User: The target is a DUF433 domain-containing protein from Halobacteria.

Target sequence: MTSIVRDEAIRSGEPRVEGTRITVRDVKRRVIDADEDPHVVAGEYEISMADLFGALAHYYEHRDAFEDDEREAERTRRDGERRTRALVEELHGENSGSTEDAA

Starting nanobody: EVQLVESGGGLVQPGGSLTLSCAASGFTASSHTNAWYRQAPGKKRELVAGILGSSFTFYADSVKGRFTISRDNAKNSVYLQMNSLRAEDTAVYYCAASKKHSFFEETMAYWGQGTLVTVSS

Co-folded model of the target and the binder:
Amino acid sequence: MTSIVRDEAIRSGEPRVEGTRITVRDVKRRVIDADEDPHVVAGEYEISMADLFGALAHYYEHRDAFEDDEREAERTRRDGERRTRALVEELHGENSGSTEDAA
Amino acid sequence: EVQLVESGGGLVQPGGSLTLSCAASGFTASSHTNAWYRQAPGKKRELVAGILGSSFTFYADSVKGRFTISRDNAKNSVYLQMNSLRAEDTAVYYCAASKKHSFFEETMAYWGQGTLVTVSS
């Protein structure tokens, strides 16, 4: 049996597989969005196949809440990517030569 | 040449039982995500039960403890045992299969034509 739990102190209260830090969103993104092999994902997360698919079932049953959270998470990720891209620009500026490679 | 064929639907009294069968041909059921969906008149089609990977099963909360999905790999068939049936279980039941690791309706590649289950006194 798979239990999906929330704890405000873990992964910001995201629904997750009980006993792990693996969130329902983590599983959804790899299995559904990236279409990775569920057995590979479960093995890498060190969870059972029952746990992995229980997370997917939970996502499906609470789809509206996850879609709202995904919109907010996407905004946060874009903010983080902007910060990372700014850092990369700083690093490329340090590595700048007379020309950039064109590939 | 790919087919999913449901059977076993019919009229049953409340509290009764039915077994639905889904015979797959043209592909190996155990290599796919397999699911049962149902659609009651005037409602959206909803996931009832699924099986993915070698042995993982799950159930919608509304049927948990009453319905059991299973697969017979030798017969390339998926089953839904429905016990303690209620009027709210009245619907057309569909067998579905996905090439993807997803239970989302829109990712299902193959659908059966449906079998009607009517729960009525």
């Amino acid at each position: 049996m798979t239990s999906i739990v929330r704890d405000e102190a873990i992964r910001s209260g995201e629904p997750r597989v009980e006993g792990t830090r693996i969130t329902v969103r983590d599983v959804k993104r790899r299995v559904i969005d990236a279409d990775e092999d569920p057995h590979v994902v479960a093995g890498e997360y060190e969870i059972s196949m029952a746990d992995l698919f229980g997370a997917l079932a939970h996502y499906y049953e609470h789809r509206d809440a996850f879609e709202d959270d995904e919109r907010e998470a996407e905004r946060t990720r874009r903010d983080g990517e902007r910060r990372t891209r700014a850092l990369v620009e700083e690093l490329h500026g340090e590595n700048s030569g007379s020309t950039e490679d064109a590939a | 040449e790919v087919q999913l064929v449901e059977s076993g639907g019919g009229l049953v009294q409340p509290g009764g039982s039915l077994t639905l069968s889904c015979a797959a041909s043209g592909f190996t059921a155990s290599s796919h995500t397999n699911a049962w969906y149902r659609q009651a008149p005037g409602k959206k089609r909803e996931l009832v039960a699924g099986i993915l990977g070698s042995s993982f099963t799950f159930y919608a909360d509304s049927v948990k403890g009453r319905f059991t999905i299973s697969r017979d790999n030798a017969k390339n068939s998926v089953y839904l045992q429905m016990n303690s049936l209620r009027a709210e279980d009245t619907a057309v039941y569909y067998c579905a299969a996905s090439k993807k690791h997803s239970f989302f309706e829109e990712t299902m590649a193959y659908w059966g034509q449906g079998t009607l289950v009517t729960v009525s006194s």

Advisor: All structures and binding changes here are computed predictions, not laboratory measurements.

User: Numbering each chain sequentially, what does Ser102Leu in the binder's CDR3 do?

Advisor: It gives a poorer predicted binder. Neither version has a reliable position on the target, so contacts cannot explain why. The starting design remains the parent.

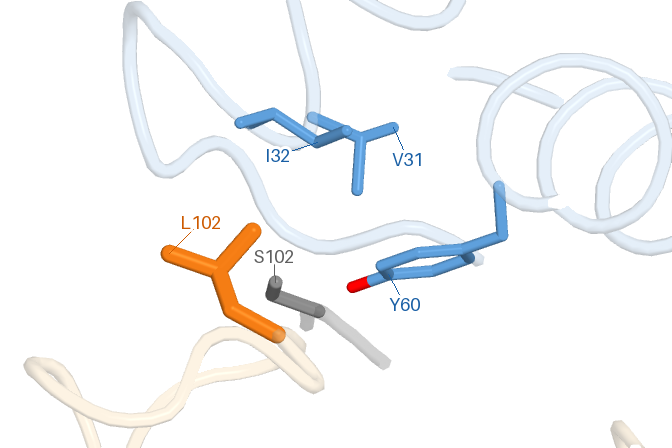
Ser102Leu, with the old side chain gray, the new one orange, and target Val31, Ile32 and Tyr60 blue. The close-ups each come from a single predicted structure, whose polar contacts are dashed; the text follows the consensus of the predictions, so the two can differ.

User: What about Phe103Leu+Phe104Leu in the same loop?

Advisor: The pair comes out ahead in the prediction and becomes the parent. A defined pose emerges: Leu103 rests on target Tyr60 and hydrogen-bonds to it through its own backbone, while Leu104 nestles against target Ile32, Tyr59, Tyr60 and Arg63. Smaller hydrophobic side chains may fit better, though this step cannot separate the two.

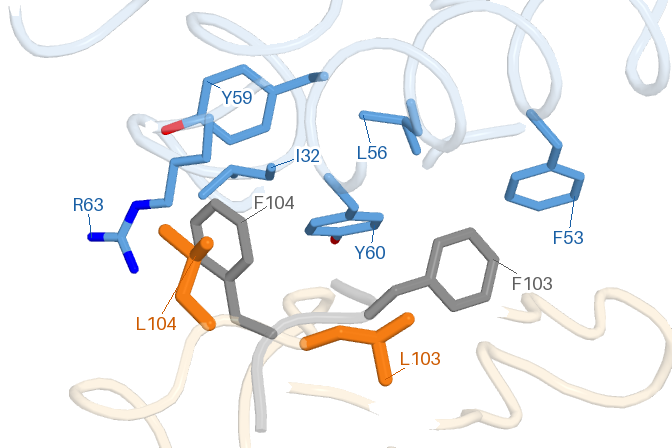
Phe103Leu+Phe104Leu near target Ile32, Tyr59, Tyr60 and Arg63.

User: And Leu52Phe in CDR2?

Advisor: This is a large predicted gain, and it is carried forward. Leucine touches target Phe53, whereas phenylalanine also reaches target Tyr60, and binder Phe56 picks up target Met49. The ring plausibly fills out this aromatic patch.

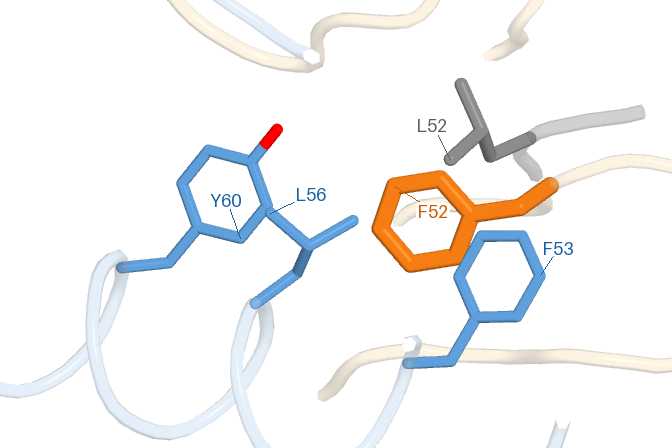
Leu52Phe with target Phe53, Leu56 and Tyr60.

User: How does Leu104Glu fare?

Advisor: It is expected to reduce affinity sharply, so the parent stays. Leucine lies against target Ile32, Tyr60 and Arg63, but the mutant has no dependable pose. Burying a carboxylate probably costs more than the nearby arginine repays.

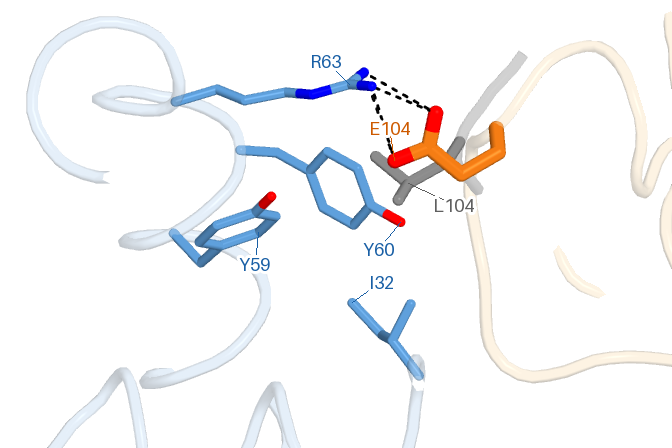
Leu104Glu with target Ile32, Tyr59, Tyr60 and Arg63.

User: What happens with Leu104Trp+Glu106Arg?

Advisor: It falls far behind in the prediction and is dropped. The parent has Leu104's packing and a salt bridge from Glu106 to target Arg63; the mutant cannot be placed reliably. Tryptophan may crowd the site, and the new arginine may repel the target's.

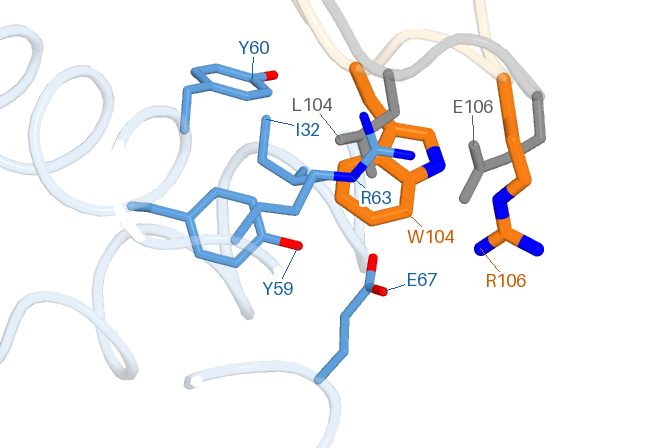
Leu104Trp+Glu106Arg near target Ile32, Tyr60, Arg63 and Glu67.

User: And Leu103Ala+Leu104Tyr?

Advisor: The result is a much poorer predicted binder, and the parent stands. The leucines' fit around target Tyr60 gives way to an uncertain pose. Alanine offers less surface and tyrosine needs more room, so either could be responsible.

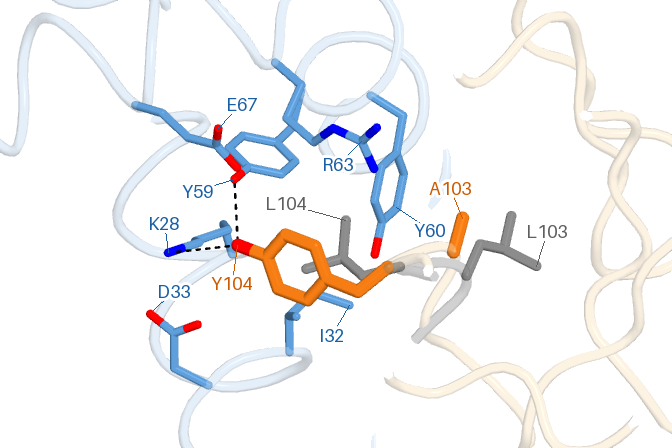
Leu103Ala+Leu104Tyr near target Ile32, Tyr59, Tyr60 and Arg63.

User: What does Ser54Leu do in CDR2?

Advisor: It is expected to hurt badly and is not kept. Serine has no consistent target contact, yet the mutant loses its defined pose. The contacts do not explain this; an altered loop shape is one possibility.

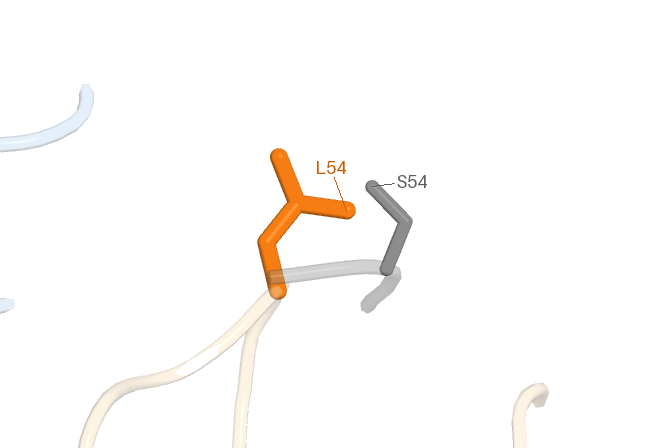
Ser54Leu, with no target residue close enough to draw.

User: What about going back with Leu103Phe?

Advisor: That is a predicted loss, so leucine stays. Both residues pack against target Tyr60 and make the backbone hydrogen bond, but binder Ser102 loses touch with target Ile32. The larger ring may nudge the loop out of place.

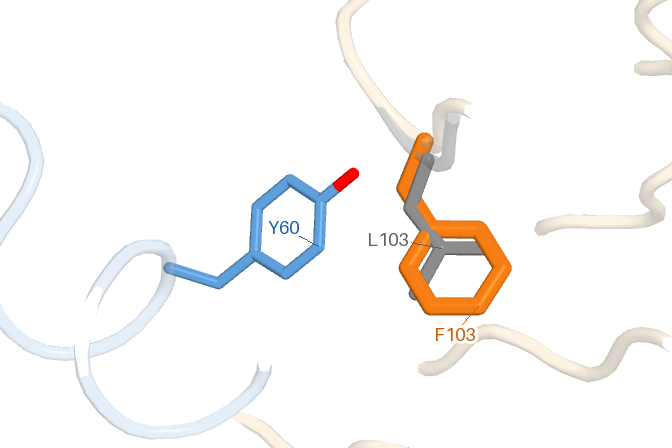
Leu103Phe beside target Tyr60.

User: And Asn34Met in CDR1?

Advisor: Predicted binding is essentially unchanged, and the parent is retained. Neither side chain steadily engages the target, which may be why the swap is tolerated.

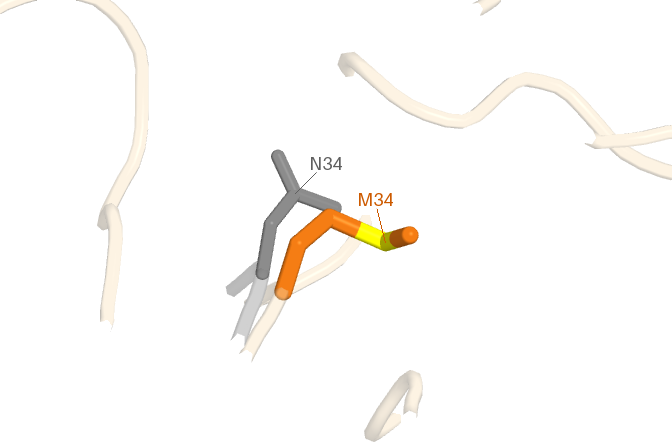
Asn34Met, with no target residue near enough to show.

User: How does Leu103Pro+Leu104Asn compare?

Advisor: It comes out far behind in the prediction and is discarded. The leucines together cover target Ile32, Tyr60 and Arg63, whereas the mutant finds no clear placement. Proline restricts the backbone and removes its amide hydrogen, while asparagine puts a polar group on a largely hydrophobic patch. Either could unsettle the loop.

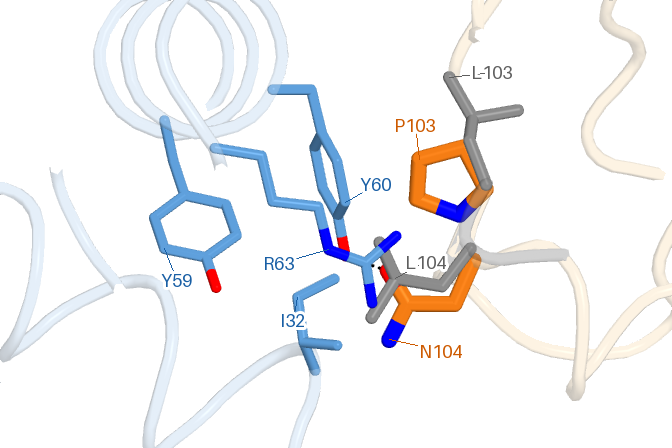
Leu103Pro+Leu104Asn with target Ile32, Tyr59, Tyr60 and Arg63.

User: What does Phe56Asn do in CDR2?

Advisor: It is expected to reduce affinity greatly, so phenylalanine stays. The ring sits against target Met49, Ala50 and Phe53, and with asparagine the pose becomes uncertain. A short polar side chain probably cannot cover that nonpolar surface.

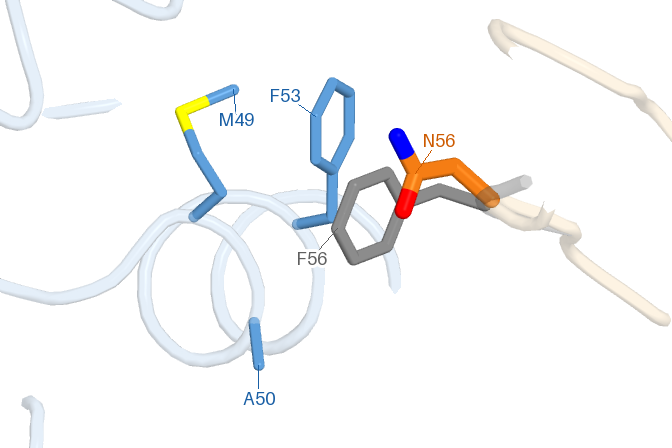
Phe56Asn laid onto the parent's pose, with target Met49, Ala50 and Phe53.

User: And Phe58Met+Leu103Asp, spanning CDR2 and CDR3?

Advisor: A large predicted loss leaves the parent in place. Phe58 contacts target Ala57 and Tyr60, and Leu103 shares that tyrosine, but the mutant has no trustworthy pose. Losing the ring, adding a charge, or both could be the cause.

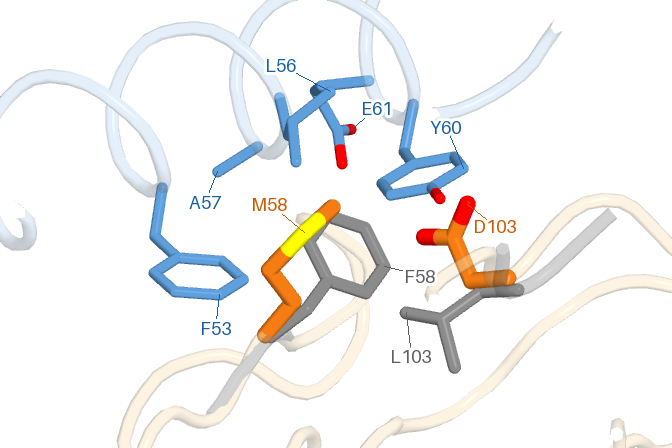
Phe58Met+Leu103Asp laid onto the parent's pose, near target Ala57, Tyr60 and Glu61.

User: What about Leu103Val+Leu104Arg?

Advisor: This is a far poorer predicted binder and is set aside. No defined arrangement replaces the leucines' contacts around target Tyr60. Valine has less reach, and arginine would bring positive charge close to target Arg63, though their separate effects are unknown.

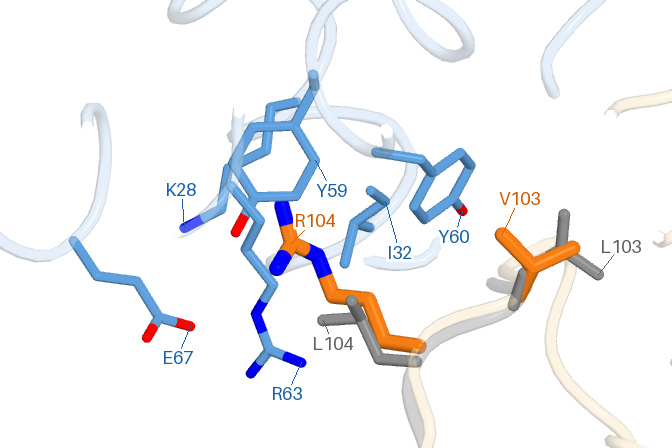
Leu103Val+Leu104Arg laid onto the parent's pose, near target Ile32, Tyr60 and Arg63.

User: How does Phe56Asp fare?

Advisor: It is expected to hurt severely, and the parent stays. The ring's packing against target Met49, Ala50 and Phe53 gives way to an unreliable pose. As with asparagine, a small polar group, now charged, seems ill suited to this patch.

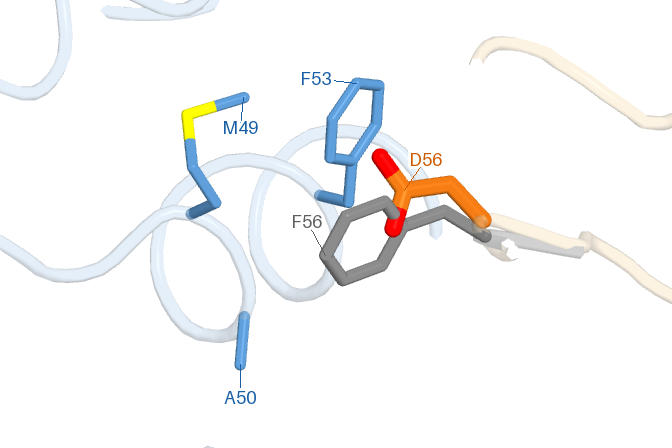
Phe56Asp laid onto the parent's pose, with target Met49, Ala50 and Phe53.

User: And Phe56Met+Tyr59Ser in the binder's CDR2?

Advisor: The pair comes out about level in the prediction and is not adopted. Methionine keeps contact with target Phe53, though not Met49 or Ala50. Binder position 59 only grazes target Glu61 with either residue. Alongside the polar replacements, this suggests position 56 needs hydrophobicity more than a ring.

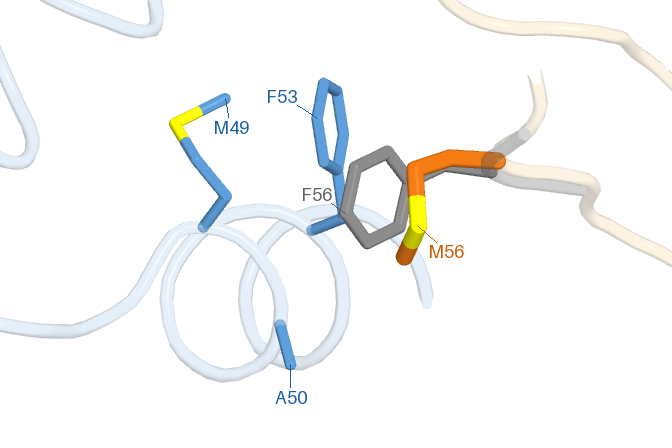
Phe56Met with target Met49, Ala50 and Phe53.

User: What does Leu104Tyr do alone?

Advisor: It brings a large predicted loss, so leucine remains. Its fit among target Ile32, Tyr60 and Arg63 is replaced by no settled pose, suggesting that tyrosine is too bulky. This mutation therefore hurts in the prediction even without Leu103Ala.

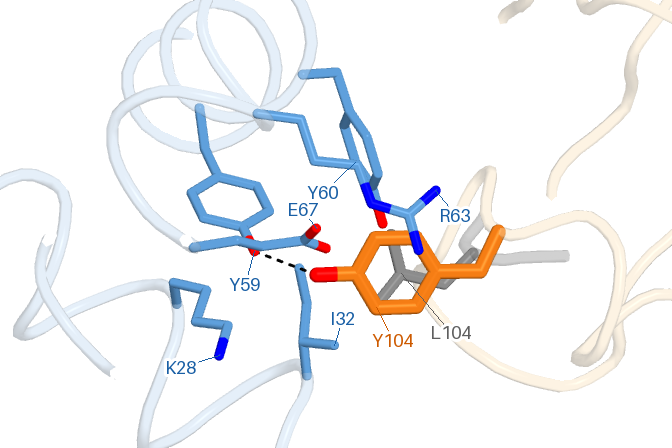
Leu104Tyr near target Ile32, Tyr59, Tyr60 and Arg63.

User: What about Ser98Thr+Lys100Arg in CDR3?

Advisor: This step is expected to enhance affinity and gives the new parent. Position 98 has no lasting target contact either way. Arginine keeps lysine's packing against target Asp35 and adds hydrogen bonds to the backbone of target Ile32 and Asp33. Its guanidinium group suits neighbouring carbonyls, although threonine may also contribute indirectly.

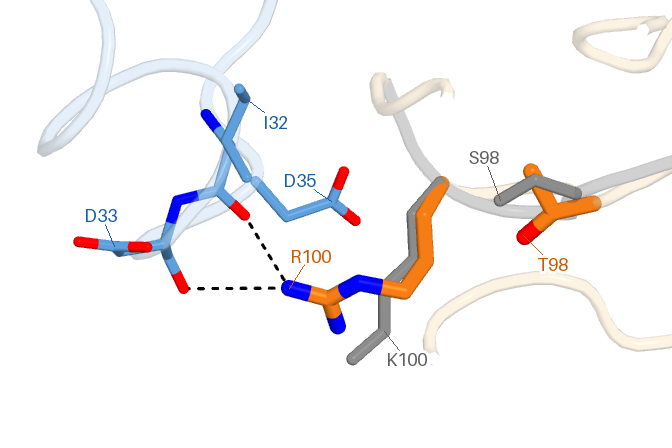
Ser98Thr+Lys100Arg with target Ile32, Asp33 and Asp35.

User: And Ser55Gly+Ser102Thr, in CDR2 and CDR3?

Advisor: It comes out far behind in the prediction and is not kept. Position 55 still lacks a steady contact, and 102 still touches target Ile32. Elsewhere, binder Phe56 gains target Ala50, and binder Lys64 forms a salt bridge with target Glu61. However, hydrogen bonds involving backbone atoms disappear between binder Asp61, Arg100 and His101 and target Glu61, Asp33 and Asp35, respectively. Either mutation may shift how the binder sits.

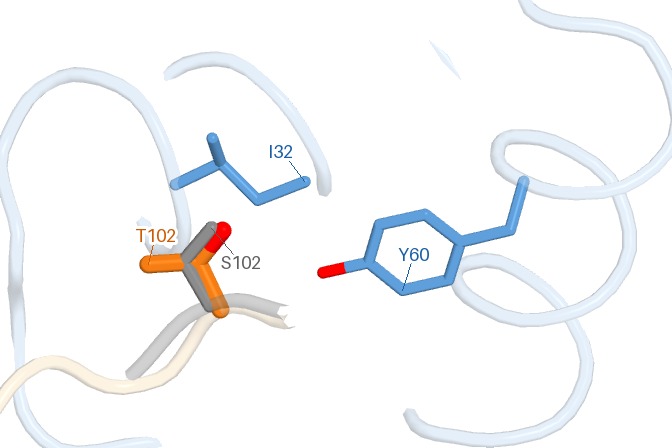
Ser102Thr with target Ile32 and Tyr60.

User: Which design is best overall?

Advisor: The one carrying Leu52Phe+Ser98Thr+Lys100Arg+Phe103Leu+Phe104Leu. It is a far better predicted binder than the start, with a confidently modelled interface.

Final sequence: EVQLVESGGGLVQPGGSLTLSCAASGFTASSHTNAWYRQAPGKKRELVAGIFGSSFTFYADSVKGRFTISRDNAKNSVYLQMNSLRAEDTAVYYCAATKRHSLLEETMAYWGQGTLVTVSS

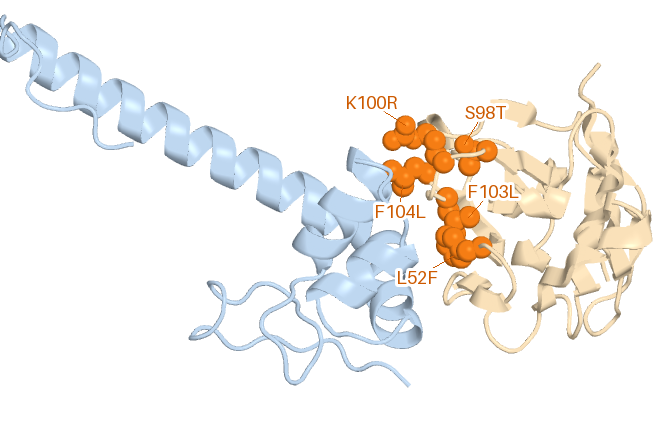
The final complex, with the target pale blue, the binder pale orange and side chains that differ from the start as orange spheres.

User: What does this target want from a binder?

Advisor: The predictions favor hydrophobic cover for its helices. Binder Phe52 and Phe56 meet target Phe53, with Phe56 also reaching target Met49, while binder Leu47, Phe58, Leu103 and Leu104 gather around target Tyr60. Phenylalanine is preferred over leucine at 52, a sizeable nonpolar residue suits 56, and leucine does best among the residues tried at 103 and 104.

Polar contacts complete the modelled interface. Binder Arg100 hydrogen-bonds to the target backbone at Ile32 and Asp33, binder His101 does so at Asp35 and Glu36, and binder Glu106 pairs with target Arg63.

The predictions argue against small polar residues at 56, charge or large rings at 104, and leucine at 54, even though the serine there has no steady contact. They also favor keeping the serines at 55 and 102, since changing them together sacrifices hydrogen bonds that the new contacts do not appear to repay.